User: The target is a bacterial DnaA N-terminal domain-containing protein.

Target sequence: MSSESSKGNNPVLWEKLLNELEDKLQLGLLDRLRRVAAYHFEGDILILEPGTDQDREYFKGKAINQTLRLFAEKVAKVEKVRID

Starting nanobody, numbered sequentially: QVQLVESGGGLVQAGGSLRLSCAASGLTFSDNPSGWFRQAPGKEREFVAAILWGGSTRYADSVKGRFTISRDNSKNTQYLQMNSLKPEDTAVYYCAAEVISPDPDIPPRAYWGQGTQVTVSS

In silico complex, binder last:
């Protein structure tokens, strides 16, 4: 089990999300998600603690946040992504 | 204008090796994540390998230990070294890159090469 799987509460679903990004050439987003400090699936929300302040600003950008939400909705059936 | 041009494909016997190259213009591999995908007839295109920012690499499970992605920034070229080739590796191989804006309000753009055929005979 990789160190990414110990950062949050559902390693199977997390890896499914990362693999979908990989398959769709979303490599920049993949790289930043792999280095989050923590993730947590809670009800219909995915909660992310970014690894750096630069990553936090990246995830909050309009285009990037929309892409992240679309992939998370597709793969994990969440309705929101919250960036802590 | 971005252009990615693959070369190095061909016919090779099972167990053989090939090295694919992808030369880029209009983007730099040192600044942008990039990789290789492949598509066999009648199948969906699938991920093969990538180089991410900072130089870390990822591989599809089916190629781990046999394929190595690398790049030469001075030539603005990425490579896929393919060893121990199997007939299942037969596909068109595509170079791909993701150009990422420093402005996170601007979506990344994907660029693809035209592909190079790899055929592995038994």
């Amino acid at each position: 089990m990789s160190s990414e799987s110990s950062k949050g509460n559902n390693p199977v679903l997390w890896e499914k999300l990362l693999n979908e990004l990989e398959d769709k050439l979303q490599l920049g987003l993949l790289d930043r998600l792999r280095r989050v400090a923590a993730y947590h699936f809670e009800g219909d929300i995915l909660i992310l603690e970014p690894g750096t302040d630069q990553d936090r600003e990246y995830f909050k950008g309009k285009a990037i946040n929309q892409t992240l939400r679309l992939f998370a909705e597709k793969v994990a059936k969440v309705e929101k992504v919250r960036i802590d | 204008q971005v252009q990615l041009v693959e070369s190095g494909g061909g016919l090779v016997q099972a167990g053989g090796s090939l090295r694919l190259s992808c030369a880029a213009s209009g983007l730099t591999f040192s600044d942008n994540p990039s990789g290789w995908f492949r598509q066999a007839p009648g199948k969906e295109r699938e991920f093969v390998a990538a180089i991410l920012w900072g130089g870390s690499t990822r591989y599809a499970d089916s190629v781990k230990g046999r394929f190595t992605i690398s790049r030469d920034n001075s030539k603005n070229t990425q490579y896929l070294q393919m060893n121990s080739l199997k007939p299942e590796d037969t596909a068109v191989y595509y170079c791909a890159a993701e150009v990422i804006s420093p402005d996170p309000d601007i979506p990344p753009r994907a660029y693809w090469g035209q592909g190079t055929q790899v055929t592995v005979s038994s």

Reply: Every structure and effect on binding described here comes from computation rather than experiment.

User: What happens when the binder takes S34E, R58F and A97L?

Reply: S34 and A97 graze the target's L27 and L25. R58, in CDR2, forms a salt bridge with the target's E22 and lies against L30 and the similarly charged R34. The variant comes out far behind in the prediction, with no reliable bound structure. Larger side chains at 34 and 97 may not fit, but no replacement can be singled out.

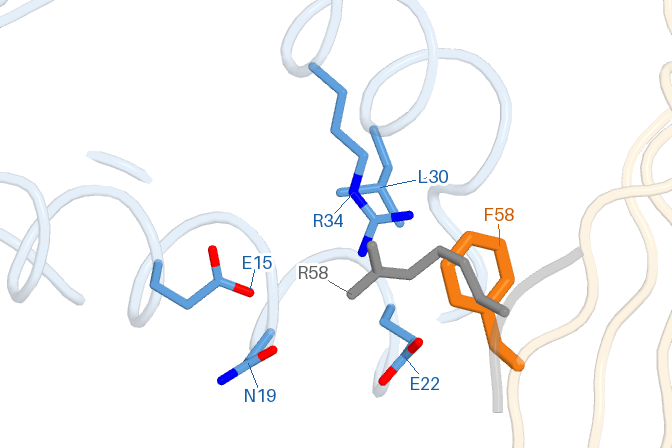
R58F near the target's E15, N19, E22, L30 and R34, with the old side chain gray, the new one orange and target residues blue. Only one of the repeated predictions is pictured each time, with dashes for its possible hydrogen bonds; a bond that most other predictions lack is treated as absent in the text.

User: And E98W alone?

Reply: E98, in CDR3, rests on the target's Q26 and hydrogen-bonds to the backbone of L27 and G28. Predicted affinity falls sharply, and the binding arrangement becomes uncertain. Tryptophan is bulky and cannot accept those hydrogen bonds as a carboxylate does, which probably explains the loss.

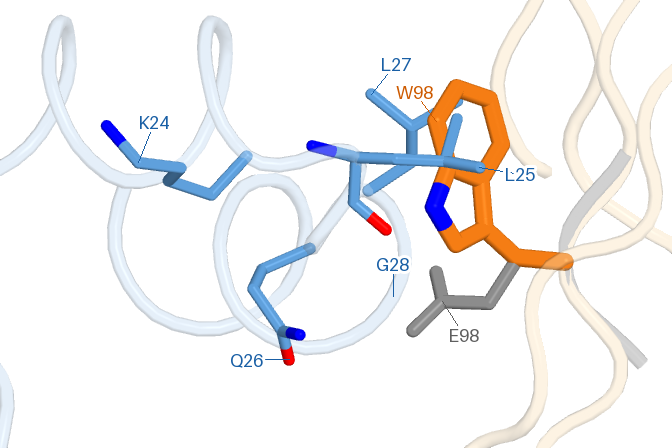
E98W, overlaid on the earlier pose, beside target residues K24 to G28.

User: What about P33M, E98F and D105V?

Reply: P33, in CDR1, sits against the target's L27, E98 holds the backbone there, and D105, in CDR3, touches the target's K62 and hydrogen-bonds to its backbone. This variant scores far below the parent sequence and has no dependable pose. Losing both carboxylates is a plausible cause, though methionine could contribute.

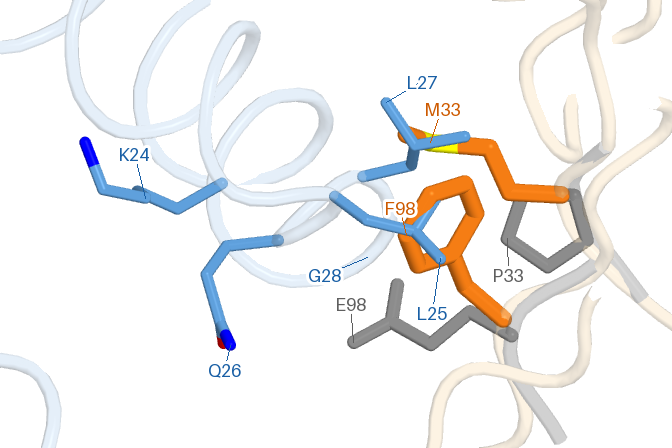
E98F and P33M, overlaid on the earlier pose, with target residues K24 to G28.

User: How do W53G, R109A and A110V fare?

Reply: W53, in CDR2, covers the target's G28 and R32. In CDR3, R109 has no lasting contact and A110 brushes the target's L25. The result is a large predicted loss, without a trustworthy complex. Glycine gives up the ring's surface, but the other replacements might disturb CDR3.

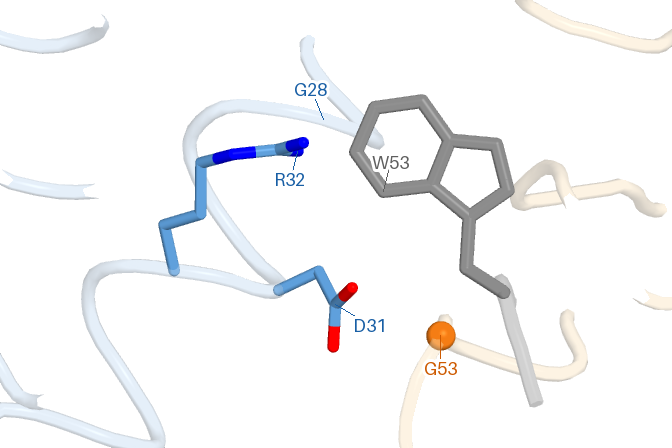
W53G beside the target's G28, D31 and R32.

User: What does R58I do?

Reply: It removes the arginine that pairs with the target's E22 and touches L30 and R34. Predicted affinity is about unchanged, so the parent sequence stays. Isoleucine simply leans on E22. Relief from repulsion by R34 may offset the lost salt bridge.

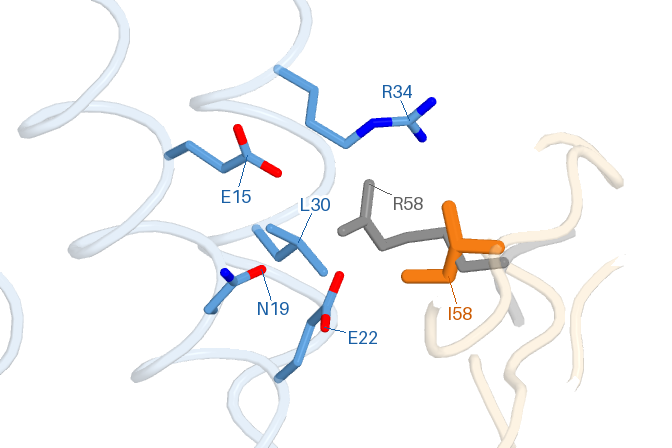
R58I among the target's E15, N19, E22, L30 and R34.

User: And I100V?

Reply: I100, in CDR3, lies against the target's Y58. The replacement is predicted to strengthen binding, and this variant becomes the parent sequence. Valine keeps the Y58 contact with one carbon fewer, while the binder's P108 loses touch with the target's I64. These contacts do not explain the gain.

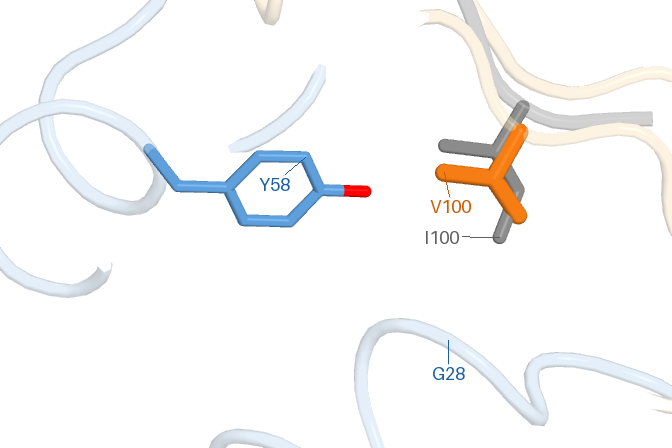
I100V with the target's G28 and Y58.

User: What about W53D?

Reply: In the current parent sequence, W53 rests on the target's G28 and D31. The variant falls far behind in the prediction. Aspartate forms a salt bridge with R32 but sits close to the negative D31. Elsewhere, the binder's R58 loses the target's E15 and E22, and P104 leaves Y58, although P108 regains I64. The new ion pair apparently cannot cover the lost packing and added repulsion in this setting.

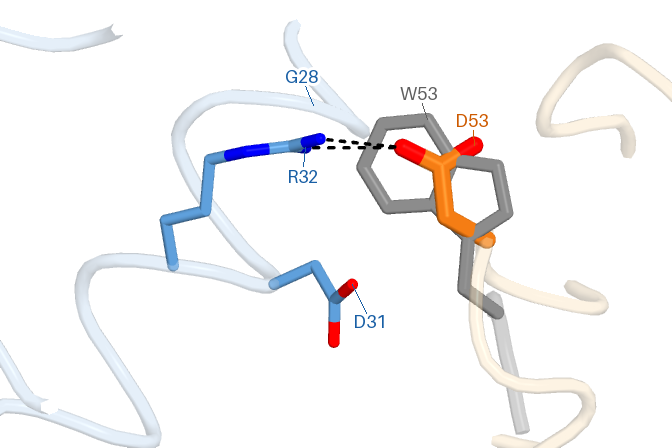
W53D next to the target's G28, D31 and R32.

User: How does P104G do?

Reply: P104, in CDR3, touches the target's Y58, G61 and I64, and its backbone hydrogen-bonds to that of A63 and I64. Predicted affinity rises, and the replacement joins the parent sequence. Glycine gives up the packing but keeps the backbone bonds. Its flexibility may let the two backbones meet with less strain.

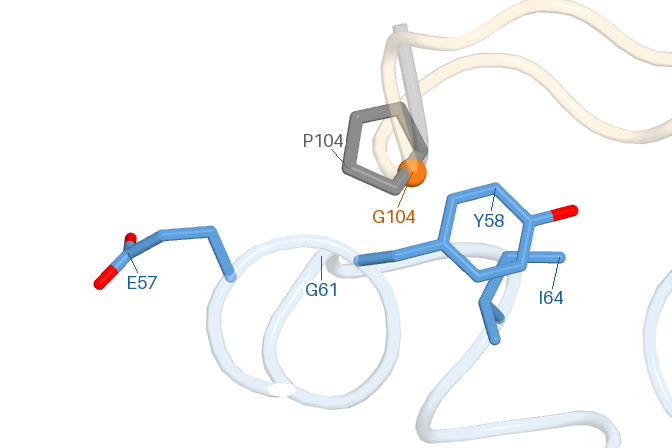
P104G near the target's E57, Y58, G61 and I64.

User: And I106V?

Reply: I106, in CDR3, only skims the target's A63. The variant scores level with the parent sequence and is not kept. Valine skims A63 too, so the extra carbon seems to matter little.

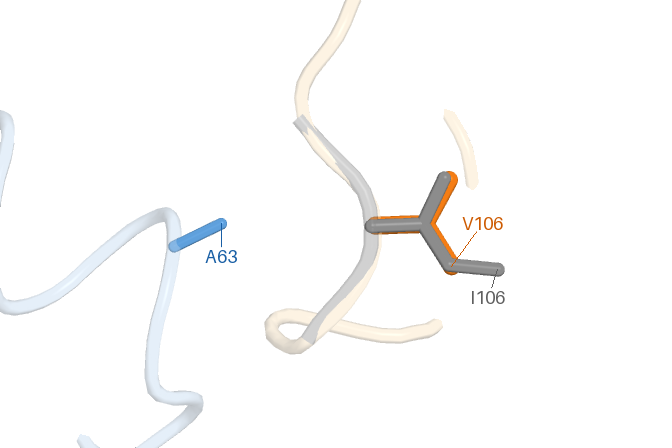
I106V beside the target's A63.

User: Suppose I106V comes with G104P and R109Y?

Reply: G104 makes the backbone bonds to the target's A63 and I64, I106 grazes A63, and R109 has no stable partner. Together they are predicted to weaken binding greatly, leaving no clear pose. Proline reverses an earlier gain, but previous designs dock with it, and I106V alone is neutral. That casts suspicion on R109Y or the combination, without settling it.

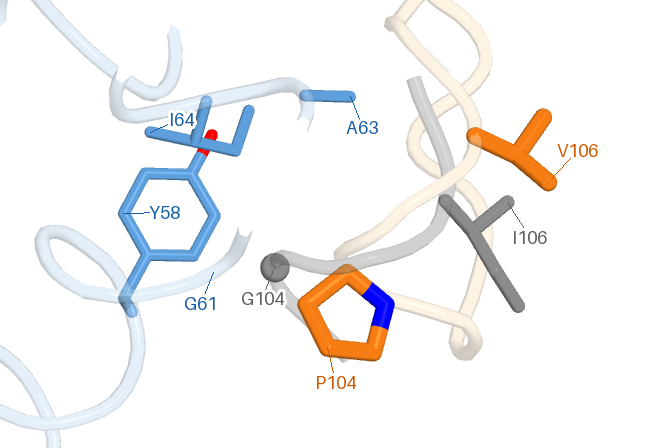
G104P and I106V with the target's Y58, G61, A63 and I64.

User: What about A97I, E98F and S101A?

Reply: In CDR3, A97 and S101 lightly touch the target's L25 and Y58, while E98 bonds to the backbone of L27 and G28. Predicted affinity falls steeply, and no convincing complex emerges. This fits a need for the carboxylate at 98, although the other replacements may share the blame.

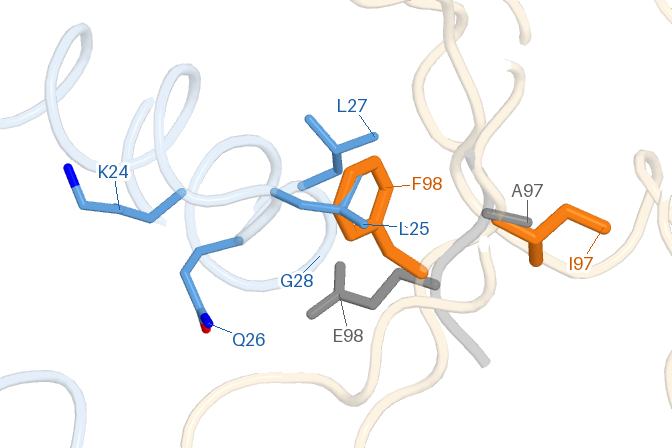
E98F and A97I, overlaid on the earlier pose, by target residues K24 to G28.

User: What does G54S change?

Reply: G54, in CDR2, has no consistent contact with the target. The prediction comes out about even, and the parent sequence stands. Serine just reaches the target's D31, and the backbone of the binder's W53 gains a hydrogen bond to that residue. There seems to be room for a small polar group, with no clear benefit by itself.

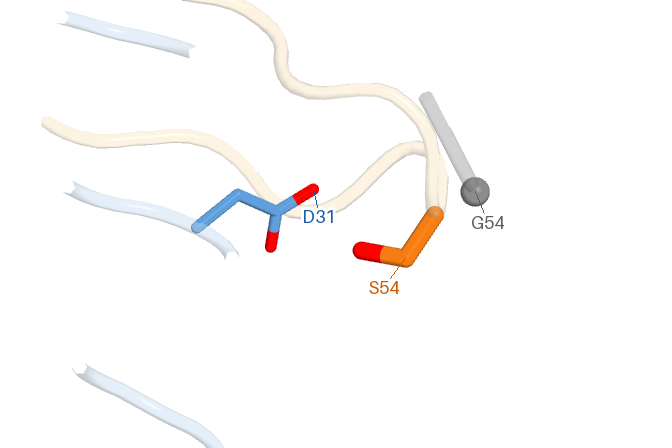
G54S beside the target's D31.

User: And G35L?

Reply: G35, in CDR1, makes glancing contact with the target's L27. The variant scores far below the parent sequence, with no reliable placement on the target. Leucine probably crowds the space that L27 occupies, or disturbs the nanobody's own packing.

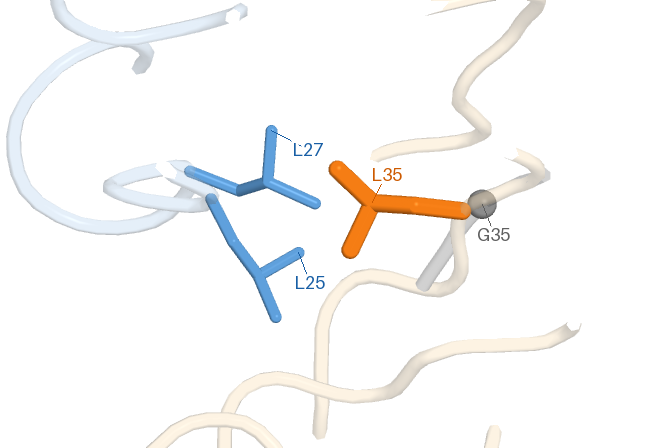
G35L, overlaid on the earlier pose, with the target's L25 and L27.

User: How about G104E?

Reply: G104 meets the target's A63 and I64 backbone to backbone. Glutamate brings a large predicted loss and an uncertain pose. Since both glycine and proline can dock here, the trouble may be a long, charged side chain where the chains approach closely.

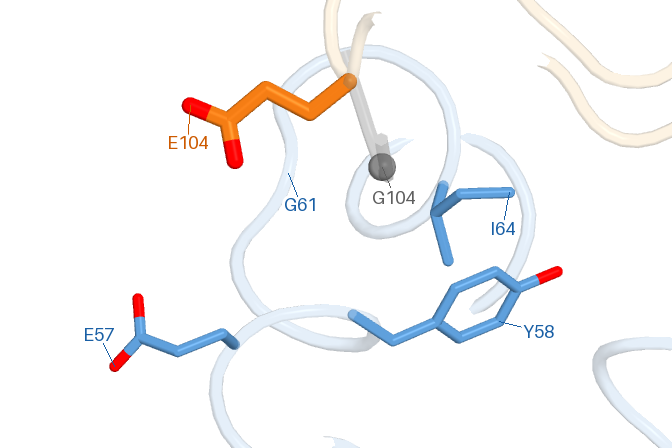
G104E near the target's E57, Y58, G61 and I64.

User: What happens with P33Q, A97V and S101T?

Reply: P33 rests on the target's L27, while A97 and S101 brush L25 and Y58. The variant comes out well behind in the prediction, by a wide margin. Glutamine keeps the L27 contact and hydrogen-bonds to its backbone, and E98 now touches L27 too. Valine still grazes L25, and threonine grazes R32 and Y58. However, the binder's W53 loses G28, and R58 loses E15 and L30. A shifted fit may outweigh the new bond, though no single cause is isolated.

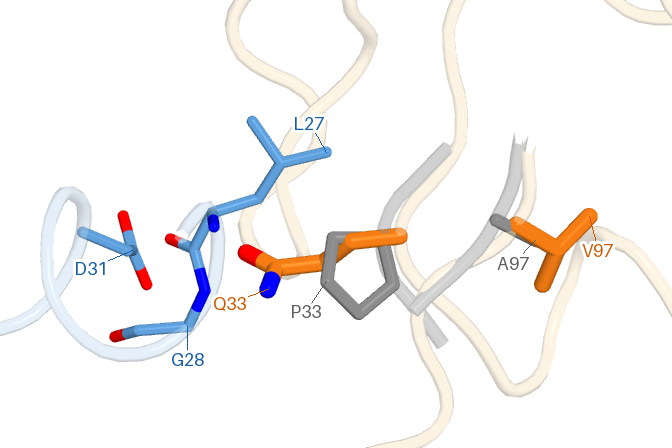
P33Q and A97V with the target's L27, G28 and D31.

User: And W53D, G54S and I106V together?

Reply: W53 lies on the target's G28 and D31, G54 has no steady partner, and I106 skims A63. Predicted affinity rises, and all three replacements are kept. D53 forms a salt bridge with the target's R32 and is still near D31, but now the backbones of D53 and S54, along with the serine hydroxyl, hydrogen-bond to D31. V106 still skims A63, and the binder's R58 loses L30.

Singly, W53D is a large predicted loss and the others are neutral. The bonds to D31 may make the nearby negative charge tolerable, letting the salt bridge pay off. The parent sequence has also gained G104 since W53D alone, so serine cannot take sure credit.

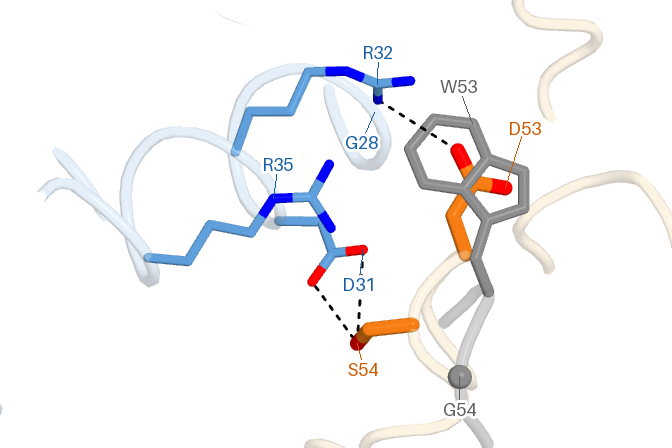
W53D and G54S with the target's G28, D31, R32 and R35.

User: Which design is best overall?

Reply: That variant, carrying W53D, G54S, I100V, P104G and I106V. It scores far above the starting nanobody, and its interface is modelled with confidence.

Final sequence: QVQLVESGGGLVQAGGSLRLSCAASGLTFSDNPSGWFRQAPGKEREFVAAILDSGSTRYADSVKGRFTISRDNSKNTQYLQMNSLKPEDTAVYYCAAEVVSPDGDVPPRAYWGQGTQVTVSS

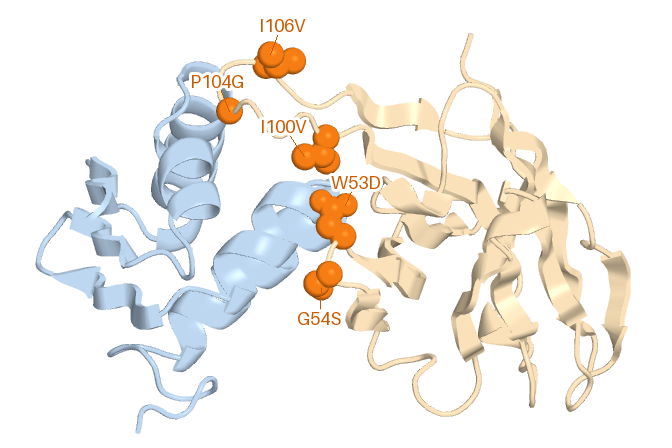
The whole final complex, with the target pale blue, the binder pale orange and side chains that differ from the start as orange spheres.

User: What does this target want from a binder?

Reply: The predictions favor nonpolar cover for two target leucines: the binder's P33, A50 and L52 around L27, and F37, A96 and W112 around L25. Most of these positions are not varied, so that rests on modelled contacts. Between the leucines, the predictions favor glutamate at binder position 98, bonding to the backbone of L27 and G28.

In CDR3, they favor valine at 100 against the target's Y58 and glycine at 104 for backbone pairing with A63 and I64, with D105 holding the backbone of K62. In CDR2, they favor aspartate at 53 accompanied by serine at 54, engaging the target's R32 and D31. Position 58 accepts arginine or isoleucine, and 106 accepts isoleucine or valine.

They disfavor aromatic rings at 98, leucine at 35, glutamate at 104 and aspartate at 53 without its accompanying changes. Enlarging A97 or replacing R109 also calls for caution, though those predicted losses occur only in combinations.